The target is a DUF4625 domain-containing protein from Flavobacteriaceae.

Target sequence: MKTNIKLLALFLSLGIFFQSCSSDDDGGGTIDAPVITDFEYGEGDAHSTEPVAYKGSDLHIEAEIYAEGVISSITLEIHSHDLVPADDEVDWDFEQVYDGSKYQVINAEFHEHIDIPSNVPSGEYHVELIVTDELGNTTVAEGHLEILDPII

Starting nanobody, numbered sequentially along the chain: QVQLVESGGGLVQAGGSLRLSCAASGRTSYPRFMAWFRQAPGKEREFVAAVVGRRTTNYADSVKGRFTISRDNAKNTVFLQMNSLKPEDTAVYYCAAAFGVSASISEDQYDYWGQGTQVTVSS

Folding the sequences together gives this model.
């Protein structure tokens, strides 16, 4: 008998979200920060919900980016907090900045590949995509990536 | 609840340097965005610099090449190294923090603020 009140509040909250999408008008003096959607990454053609990749393999990264203020730069960052390299391994602290004309647009399909080194520790990595517009507004998308040993 | 405490302000001659610090406390997670703003007498508060995540930085045009924002190993402290200071850099400098996914050069995007530290650059 008490669950009806919480369900009503939940529906009202969802309704408010739907009514307020795309609220900014052109007459305002403010430019919204970039919007990142469909941020996905993993091995090759993986569009799976489990972002997994293998040492020595290709890592595919995709996102849809809308920046009313025009994209200035996109930074892809990958690192781990807790992994200890073995004697024949090195820590992997990856950063790539994309500040060329390819992405200096309002609407971009971010689509890049990077090679995962074969000599980095397997385990959990943090992936960040950082988008800055020409006004300095910045948005971050983030998630996990599991890097595995190759299948023998 | 995050508390931000600035330090390192003072009086310096034009062409000199100062290093500001901002210590964050009160939460175990560190903010995704840490920034410096400044307010000169009679002016609105303006964006100076931000660090996003571990080391991605953004600067106001007026300070590019002279100021460097950084975050230390503890990740609860951010610094502003100010070199080649000019009288127009005279202001109260405020540290700000945001935990959301986005922040802008506008102060209304930042949830937590320090009380400020005075920087005075004499000619």
């Amino acid at each position: 008998m008490k669950t009806n009140i919480k369900l009503l509040a939940l529906f009202l909250s969802l309704g408010i979200f739907f009514q307020s999408c795309s609220s900014d008008d052109d007459g305002g003096g403010t430019i919204d920060a970039p919007v990142i959607t469909d941020f996905e990454y993993g091995e090759g053609d993986a569009h799976s919900t489990e972002p997994v990749a293998y040492k020595g393999s290709d890592l595919h990264i995709e996102a849809e980016i809308y920046a009313e203020g025009v994209i200035s730069s996109i930074t892809l960052e990958i690192h781990s907090h807790d992994l200890v390299p073995a004697d024949d391994e090195v820590d992997w602290d990856f950063e790539q900045v994309y500040d060329g004309s390819k992405y200096q647009v309002i609407n971009a399909e971010f689509h890049e590949h990077i090679d995962i080194p074969s000599n980095v520790p397997s385990g959990e990595y943090h992936v960040e995509l950082i988008v800055t517009d020409e006004l300095g507004n910045t948005t971050v998308a983030e998630g996990h990536l599991e890097i595995l040993d190759p299948i023998i | 609840q995050v508390q931000l405490v600035e330090s390192g302000g003072g009086l310096v001659q034009a062409g000199g340097s100062l290093r500001l610090s901002c210590a964050a406390s009160g939460r175990t997670s560190y903010p995704r965005f840490m920034a410096w703003f400044r307010q000169a007498p009679g002016k609105e508060r303006e964006f100076v610099a931000a660090v996003v995540g571990r080391r991605t930085t953004n600067y106001a045009d007026s300070v590019k090449g002279r100021f460097t924002i950084s975050r230390d190993n503890a990740k609860n402290t951010v610094f502003l190294q100010m070199n080649s200071l000019k009288p127009e850099d005279t202001a109260v400098y405020y540290c700000a923090a945001a935990f959301g996914v986005s922040a802008s050069i506008s102060e209304d995007q930042y949830d937590y603020w320090g009380q400020g530290t005075q920087v005075t650059v004499s000619s």

All structures and outcomes described here are model predictions, not experimental results.

Trial 1 makes two mutations in the binder's CDR1, Tyr30→Gly and Phe33→Val. Tyr30 only grazes the target's His81, while Phe33 rests on its Thr138. Note on this pair: predicted binding goes down sharply. Neither new residue keeps a steady contact, and the binder's Ser102 stops packing on target Thr139. Removing either aromatic ring could be responsible.

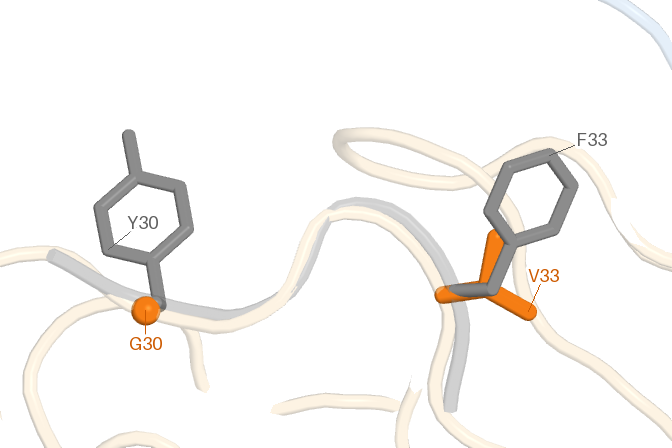
Phe33→Val and Tyr30→Gly, with the old binder laid onto the new pose; old side chains are gray, new ones orange, and target residues, blue in close-ups, are too distant to appear here. These views use one predicted model apiece and draw its polar contacts as dashes; the description keeps to bonds found in a majority of the models.

Trial 2 returns to the starting design with Arg32→Lys and Phe33→Leu in CDR1 and Ser104→Thr in CDR3. On the target, Arg32 packs against Val140 and forms a salt bridge with Glu142, Phe33 contacts Thr138, and Ser104 contacts Asn137. In simulations of the complex, this variant binds far less favorably than the best design so far. The model cannot place it reliably, so there are no new contacts to interpret. Even conservative-looking mutations can be costly.

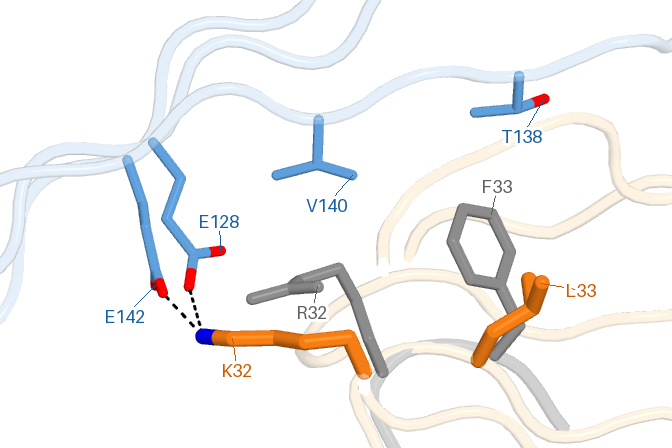
Arg32→Lys and Phe33→Leu, with target Glu128, Thr138, Val140 and Glu142.

Trial 3 combines Gly53→Leu in CDR2 with Ser102→Gly and Ser104→Asp in CDR3. Gly53 has no steady partner, Ser102 hydrogen-bonds to and packs on target Thr139, and Ser104 lies against target Asn137. According to the prediction, these mutations make the binder worse at holding the target. Leu53 reaches the target's Glu128, Ile130 and Val140, and Asp104 still meets Asn137. However, Gly102 loses the hydrogen bond and Arg32 leaves target Val140, losses that may outweigh the added packing.

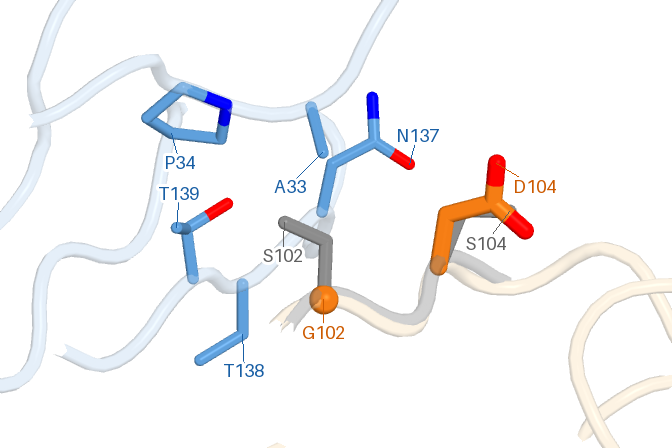
Ser102→Gly and Ser104→Asp, with target Asn137, Thr138 and Thr139.

Trial 4 joins Arg32→Leu to Ser102→Gly and Ser104→Asp. The old residues contact the target's Val140 and Glu142, Thr139, and Asn137, respectively. With these mutations in place, predicted binding is much weaker than for the best design so far. No dependable pose emerges. Leucine cannot form a salt bridge, nor glycine a side-chain hydrogen bond, so two polar anchors plausibly go at once.

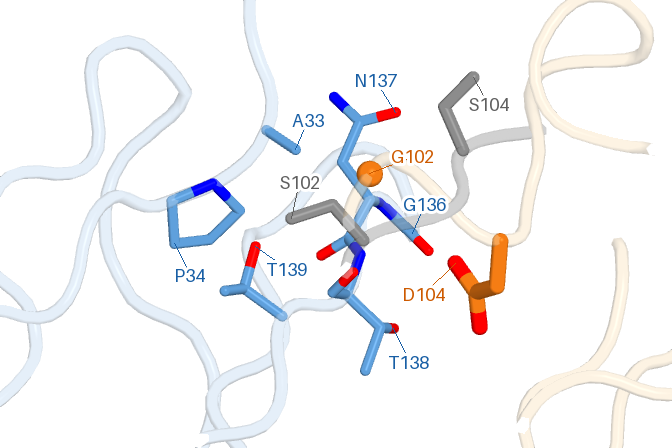
Ser102→Gly and Ser104→Asp laid onto the earlier design's pose, near target Asn137, Thr138 and Thr139.

Trial 5 touches each loop with Phe33→Ser, Gly53→Ala and Val101→Ile. Phe33 sits on target Thr138, Gly53 has no regular contact, and Val101 makes a backbone-to-backbone hydrogen bond with target Val140. The model says this combination weakens the interface. Ile101 keeps that bond and adds packing on target Thr139, which Ser102 gives up. Ala53 only brushes the target's Glu128 and Ile130, and Ser33 holds nothing steadily, so the missing ring is again a suspect.

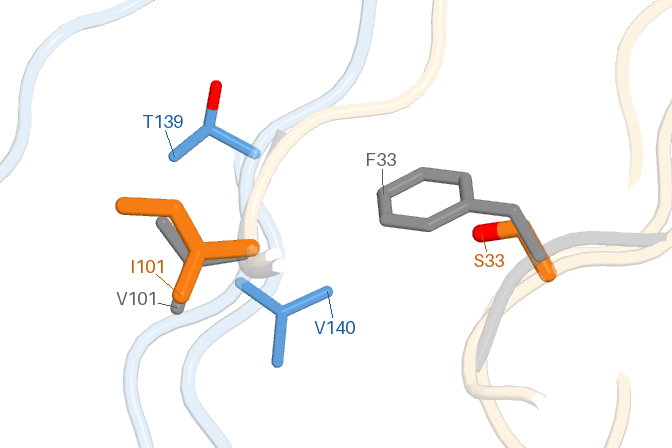
Val101→Ile and Phe33→Ser, with the old binder laid onto the new pose, beside target Thr139 and Val140.

Trial 6 pairs Phe33→Gln with Arg54→Leu in CDR2. Phe33 covers target Thr138, while Arg54 packs on and hydrogen-bonds to target His79 and forms a salt bridge with target Asp93. Put simply, the pair is expected to make this binder stick far less tightly. Its position on the target is uncertain. Losing either the ring or the positive charge could explain the drop.

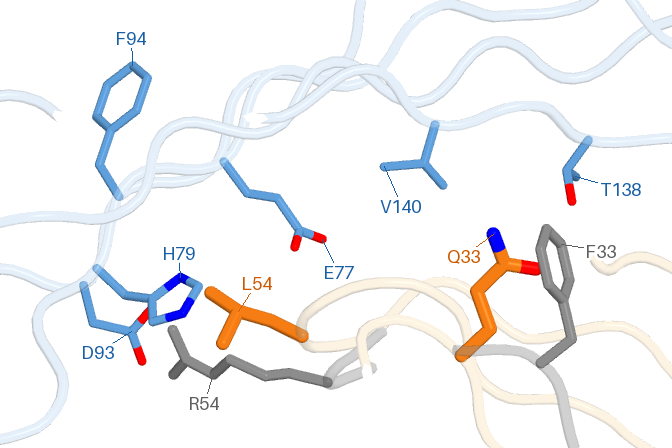
Arg54→Leu and Phe33→Gln, with target His79, Asp93 and Thr138.

Trial 7 makes only Val52→Ile, at a CDR2 position that packs on the target's Ile130 and Thr138. Note on this mutation: computed binding stays about the same. Isoleucine meets the same partners, so the patch seems to accept an extra carbon without rewarding it. The mutation is not carried forward.

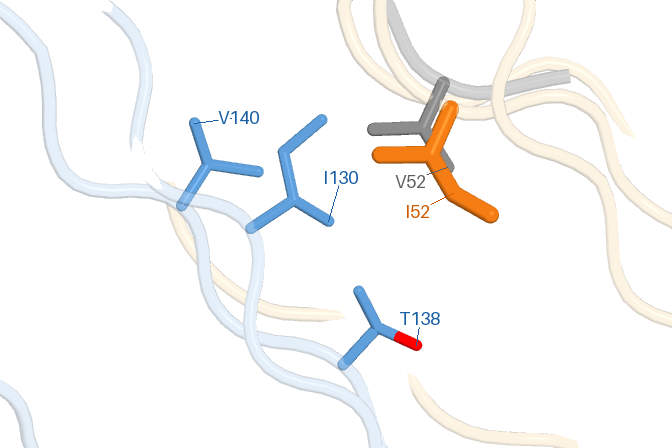
Val52→Ile, with target Ile130, Thr138 and Val140.

Trial 8 makes Arg32→Lys alone, replacing the side chain that contacts the target's Val140 and Glu142. In simulations, the variant binds about as favorably as the best design so far. Lys32 loses the Val140 packing but forms salt bridges with both Glu128 and Glu142 of the target, suggesting that either positive residue serves. The design keeps Arg32.

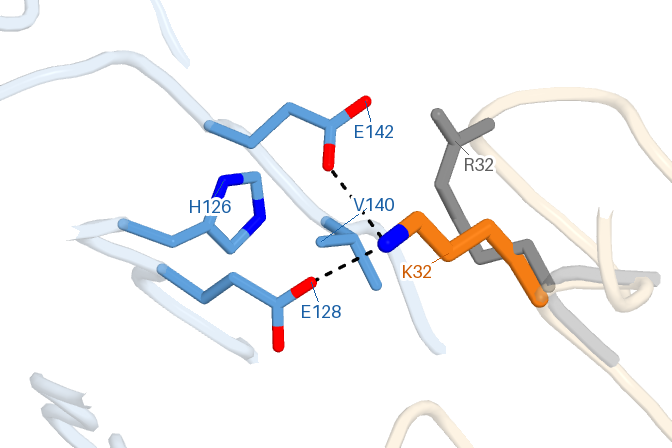
Arg32→Lys, with target Glu128, Val140 and Glu142.

Trial 9 combines Phe33→Gly and Ser102→Arg, whose old side chains lie on the target's neighboring Thr138 and Thr139. According to the prediction, the binder becomes much worse at holding the target. The model settles on no trustworthy arrangement. Glycine may leave a cavity, and arginine may crowd a site suited to serine.

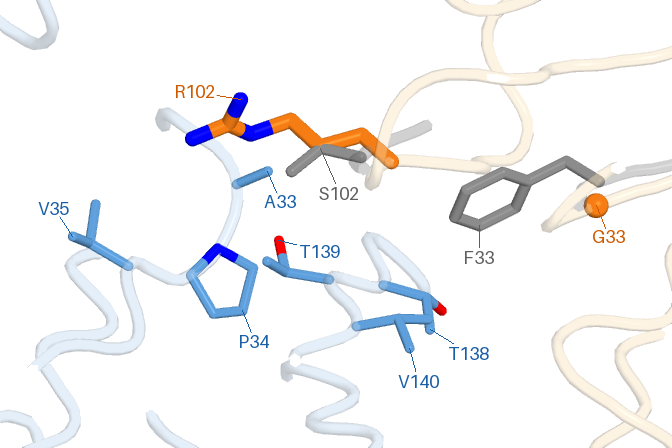
Ser102→Arg and Phe33→Gly, with target Thr138, Thr139 and Val140.

Trial 10 makes Ser104→Gly, removing the side chain that packs on target Asn137. With glycine in place, predicted binding is stronger, and this variant becomes the best design so far. Gly104 only skims the target's Gly136 and Asn137, so the contacts do not explain the gain. Perhaps glycine's backbone freedom lets CDR3 settle more comfortably.

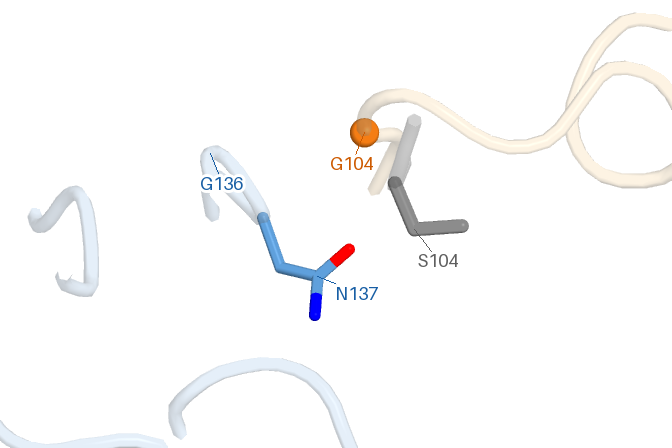
Ser104→Gly, with target Gly136 and Asn137.

Trial 11 adds Val52→Ile and Asn58→Leu in CDR2 and Ile105→Arg in CDR3. In the current design, Val52 packs on target Thr138, Asn58 hydrogen-bonds to the backbone of target Gly136, and Ile105 rests on that same glycine. The model says these mutations strengthen the interface, and all three are carried forward. The pose shifts: Ile52 contacts the target's Ile130 and Thr138, Leu58 packs on Gly136, and Arg105 hydrogen-bonds to the backbone of target Leu135. Positions 58 and 105 effectively trade polar and nonpolar roles, which may suit this target loop, although no single mutation can take the credit.

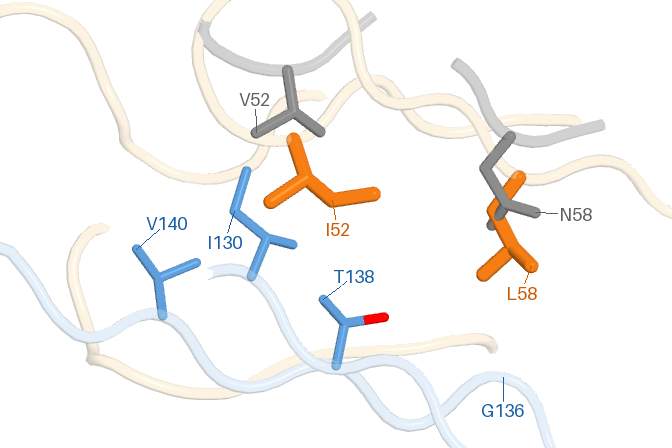
Val52→Ile and Asn58→Leu, with target Ile130, Gly136 and Thr138.

Trial 12 makes Arg54→Gln and Arg105→Trp. Arg54 engages the target's His79 and Asp93, and Arg105 bonds to its Leu135 backbone. Put simply, this binder is predicted to stick far less tightly than the best design so far. Gln54 preserves the His79 contacts but not the salt bridge, while Trp105 packs on the target's Leu135 and Gly136 without the hydrogen bond. Removing two positive charges is probably costly against so acidic a target.

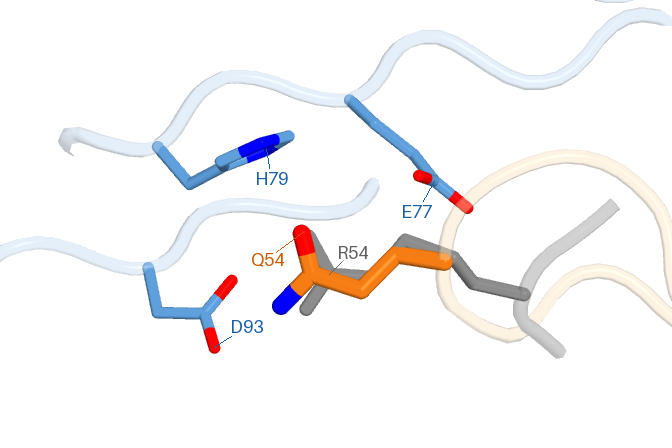
Arg54→Gln, with target Glu77, His79 and Asp93.

Trial 13 makes Gly53→Arg and Thr56→Val in CDR2. Gly53 scarcely reaches target Glu128, while Thr56 hydrogen-bonds to target Glu77 and packs on target Ile130. Note on this pair: predicted binding goes up, and both mutations are kept. Arg53 lies across the target's Glu128, Ile130 and Val140 and forms salt bridges with Glu128 and Glu142. Val56 packs on the target's Thr75 and Ile130, and Arg54 gains a salt bridge with Glu77. Arginine's long aliphatic stem and charged tip seem well matched to a hydrophobic patch edged with acids, though valine may contribute too.

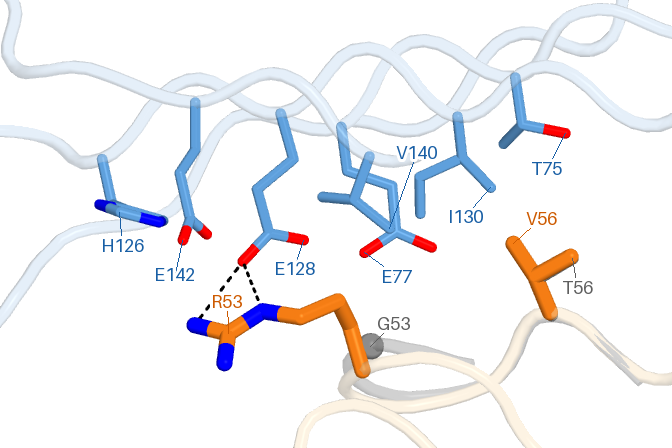
Gly53→Arg and Thr56→Val, with target Thr75, Glu77, Glu128, Ile130, Val140 and Glu142.

Trial 14 combines Phe33→Leu with Ala103→Pro in CDR3. Both old residues meet target Thr138, Phe33 by packing and Ala103 through a hydrogen bond between backbones. In simulations, the variant binds much less favorably than the best design so far. No convincing complex forms. Proline lacks an amide hydrogen and could disrupt the backbone pairing, but its effect cannot be separated from leucine's.

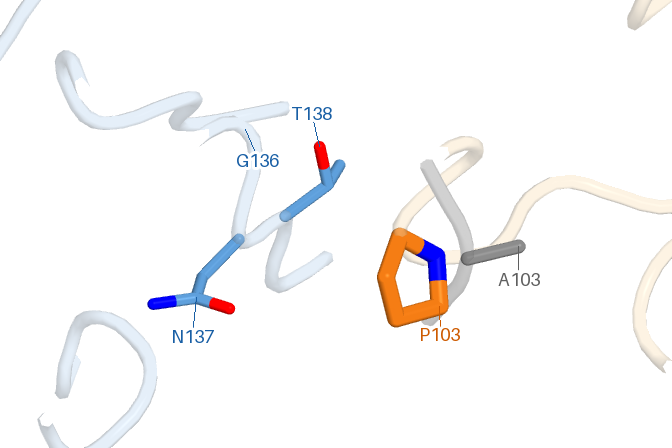
Ala103→Pro, with target Gly136, Asn137 and Thr138.

Trial 15 makes Arg53→Tyr, Arg55→Ser and Val101→Ile. On the target, Arg53 pairs with Glu128 and Glu142, Arg55 in CDR2 pairs with Glu77, Asp93 and Glu95, and Val101 bonds to the Val140 backbone. According to the prediction, the binder becomes worse at holding the target. Tyr53 retains arginine's packing and hydrogen-bonds to Glu142, Ser55 hydrogen-bonds to Glu77 and Glu95, and Ile101 keeps the backbone bond. Arg105 stops packing on target Gly136. Neutral hydrogen bonds appear to be poor substitutes for these salt bridges.

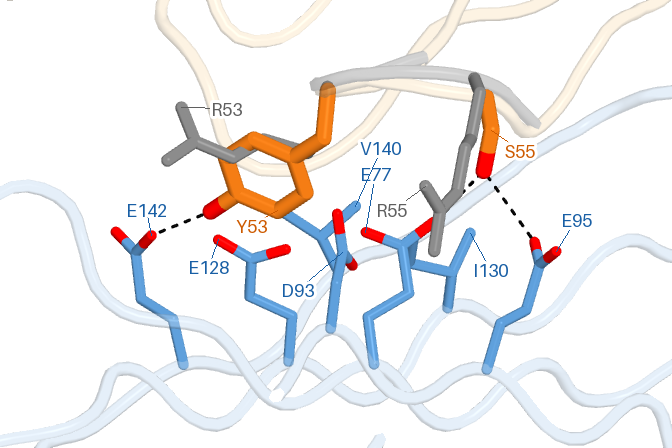
Arg53→Tyr and Arg55→Ser, with target Glu77, Asp93, Glu95, Glu128 and Glu142.

Trial 16 makes Phe33→Leu alone, changing the side chain on target Thr138. With leucine in place, predicted binding is far weaker than for the best design so far, and the pose is unreliable. Since every replacement tried here accompanies a loss, the ring itself probably matters. Its modest target contact hardly explains so large an effect, so it may also support the binder's loops.

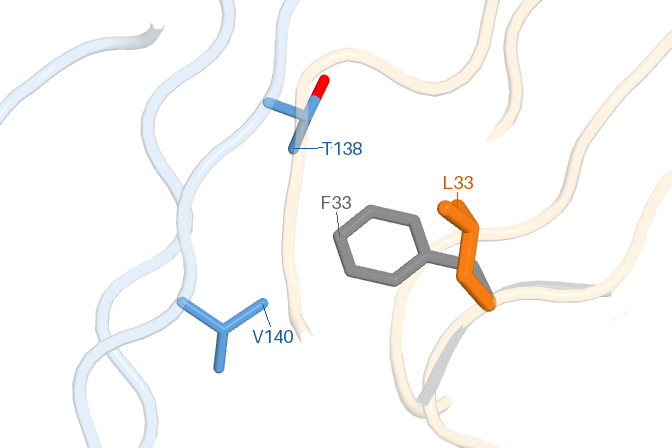
Phe33→Leu laid onto the earlier design's pose, with target Thr138 and Val140.

Trial 17 reverses two charges with Arg54→Glu and Arg105→Glu. Arg54 contacts the target's Glu77, His79 and Asp93, and Arg105 its Leu135 and Gly136. The model says the pair weakens the interface. Glu54 stays on His79 and also hydrogen-bonds to target His81, but the salt bridges disappear. Glu105 keeps only the Gly136 packing, which Leu58 loses. Repulsion from the target's acids is a likely contributor.

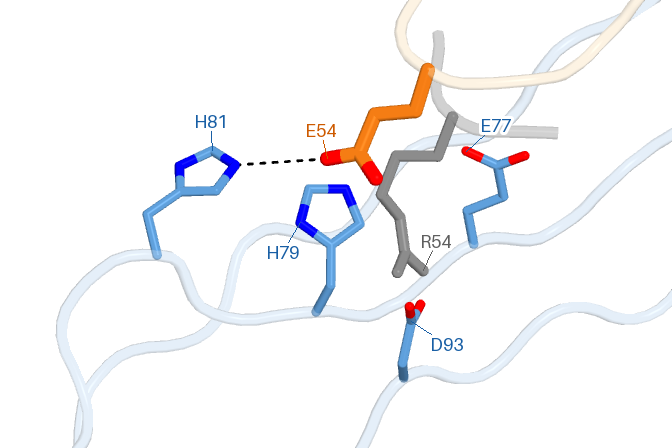
Arg54→Glu, with target Glu77, His79, His81 and Asp93.

Trial 18 makes Ser102→Gly alone, removing the side chain that packs on and hydrogen-bonds to target Thr139. Put simply, the mutation is expected to make this binder stick less tightly. Gly102 makes only glancing contact with the target's Thr138 and Thr139. The serine hydroxyl seems to provide a useful anchor, and its loss may also have hurt in trials 3 and 4.

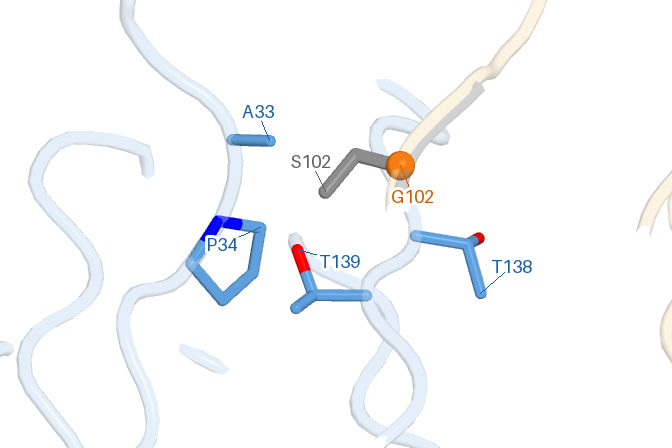
Ser102→Gly, with target Thr138 and Thr139.

The best design overall comes from trial 13 and carries Val52→Ile, Gly53→Arg, Thr56→Val, Asn58→Leu, Ser104→Gly and Ile105→Arg. It is predicted to bind far better than the start, with a confidently modelled interface.

Final sequence: QVQLVESGGGLVQAGGSLRLSCAASGRTSYPRFMAWFRQAPGKEREFVAAVIRRRVTLYADSVKGRFTISRDNAKNTVFLQMNSLKPEDTAVYYCAAAFGVSAGRSEDQYDYWGQGTQVTVSS

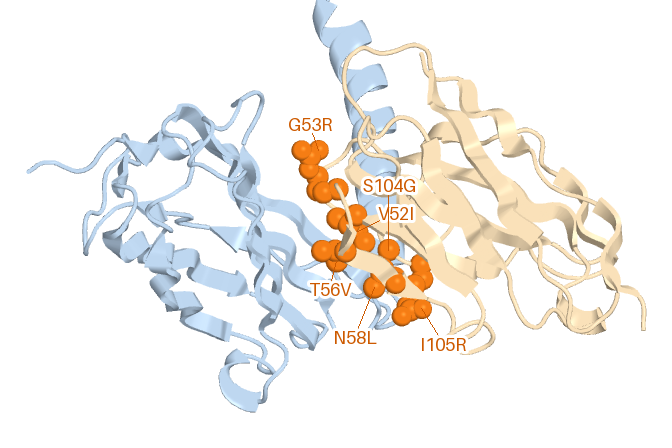
The whole final complex, with the target pale blue, the binder pale orange and side chains that differ from the start as orange spheres.

Against this target, the predictions favor positive side chains facing its acidic residues: arginine or lysine at binder position 32, and arginines at 53, 54 and 55. The first two positions serve the target's Glu128 and Glu142 patch, and the latter two its Glu77, Asp93 and Glu95 cluster. They also favor Phe33 on target Thr138 and, as parts of successful combinations, aliphatic residues at 52, 56 and 58 over the target's Ile130, Thr138, Thr75 and Gly136.

In CDR3, the favored design pairs the backbones of Val101 and Ala103 with the target's Val140 and Thr138. It keeps a small hydroxyl side chain at 102 for target Thr139, glycine at 104, and arginine at 105 for the target's Leu135 backbone, while Gln109 hydrogen-bonds to target Asn137. The clearest things to avoid are replacing Phe33, even with leucine, and stripping the side chain from Ser102. The predictions also disfavor neutralizing or reversing the interface arginines, although that evidence comes from combined mutations.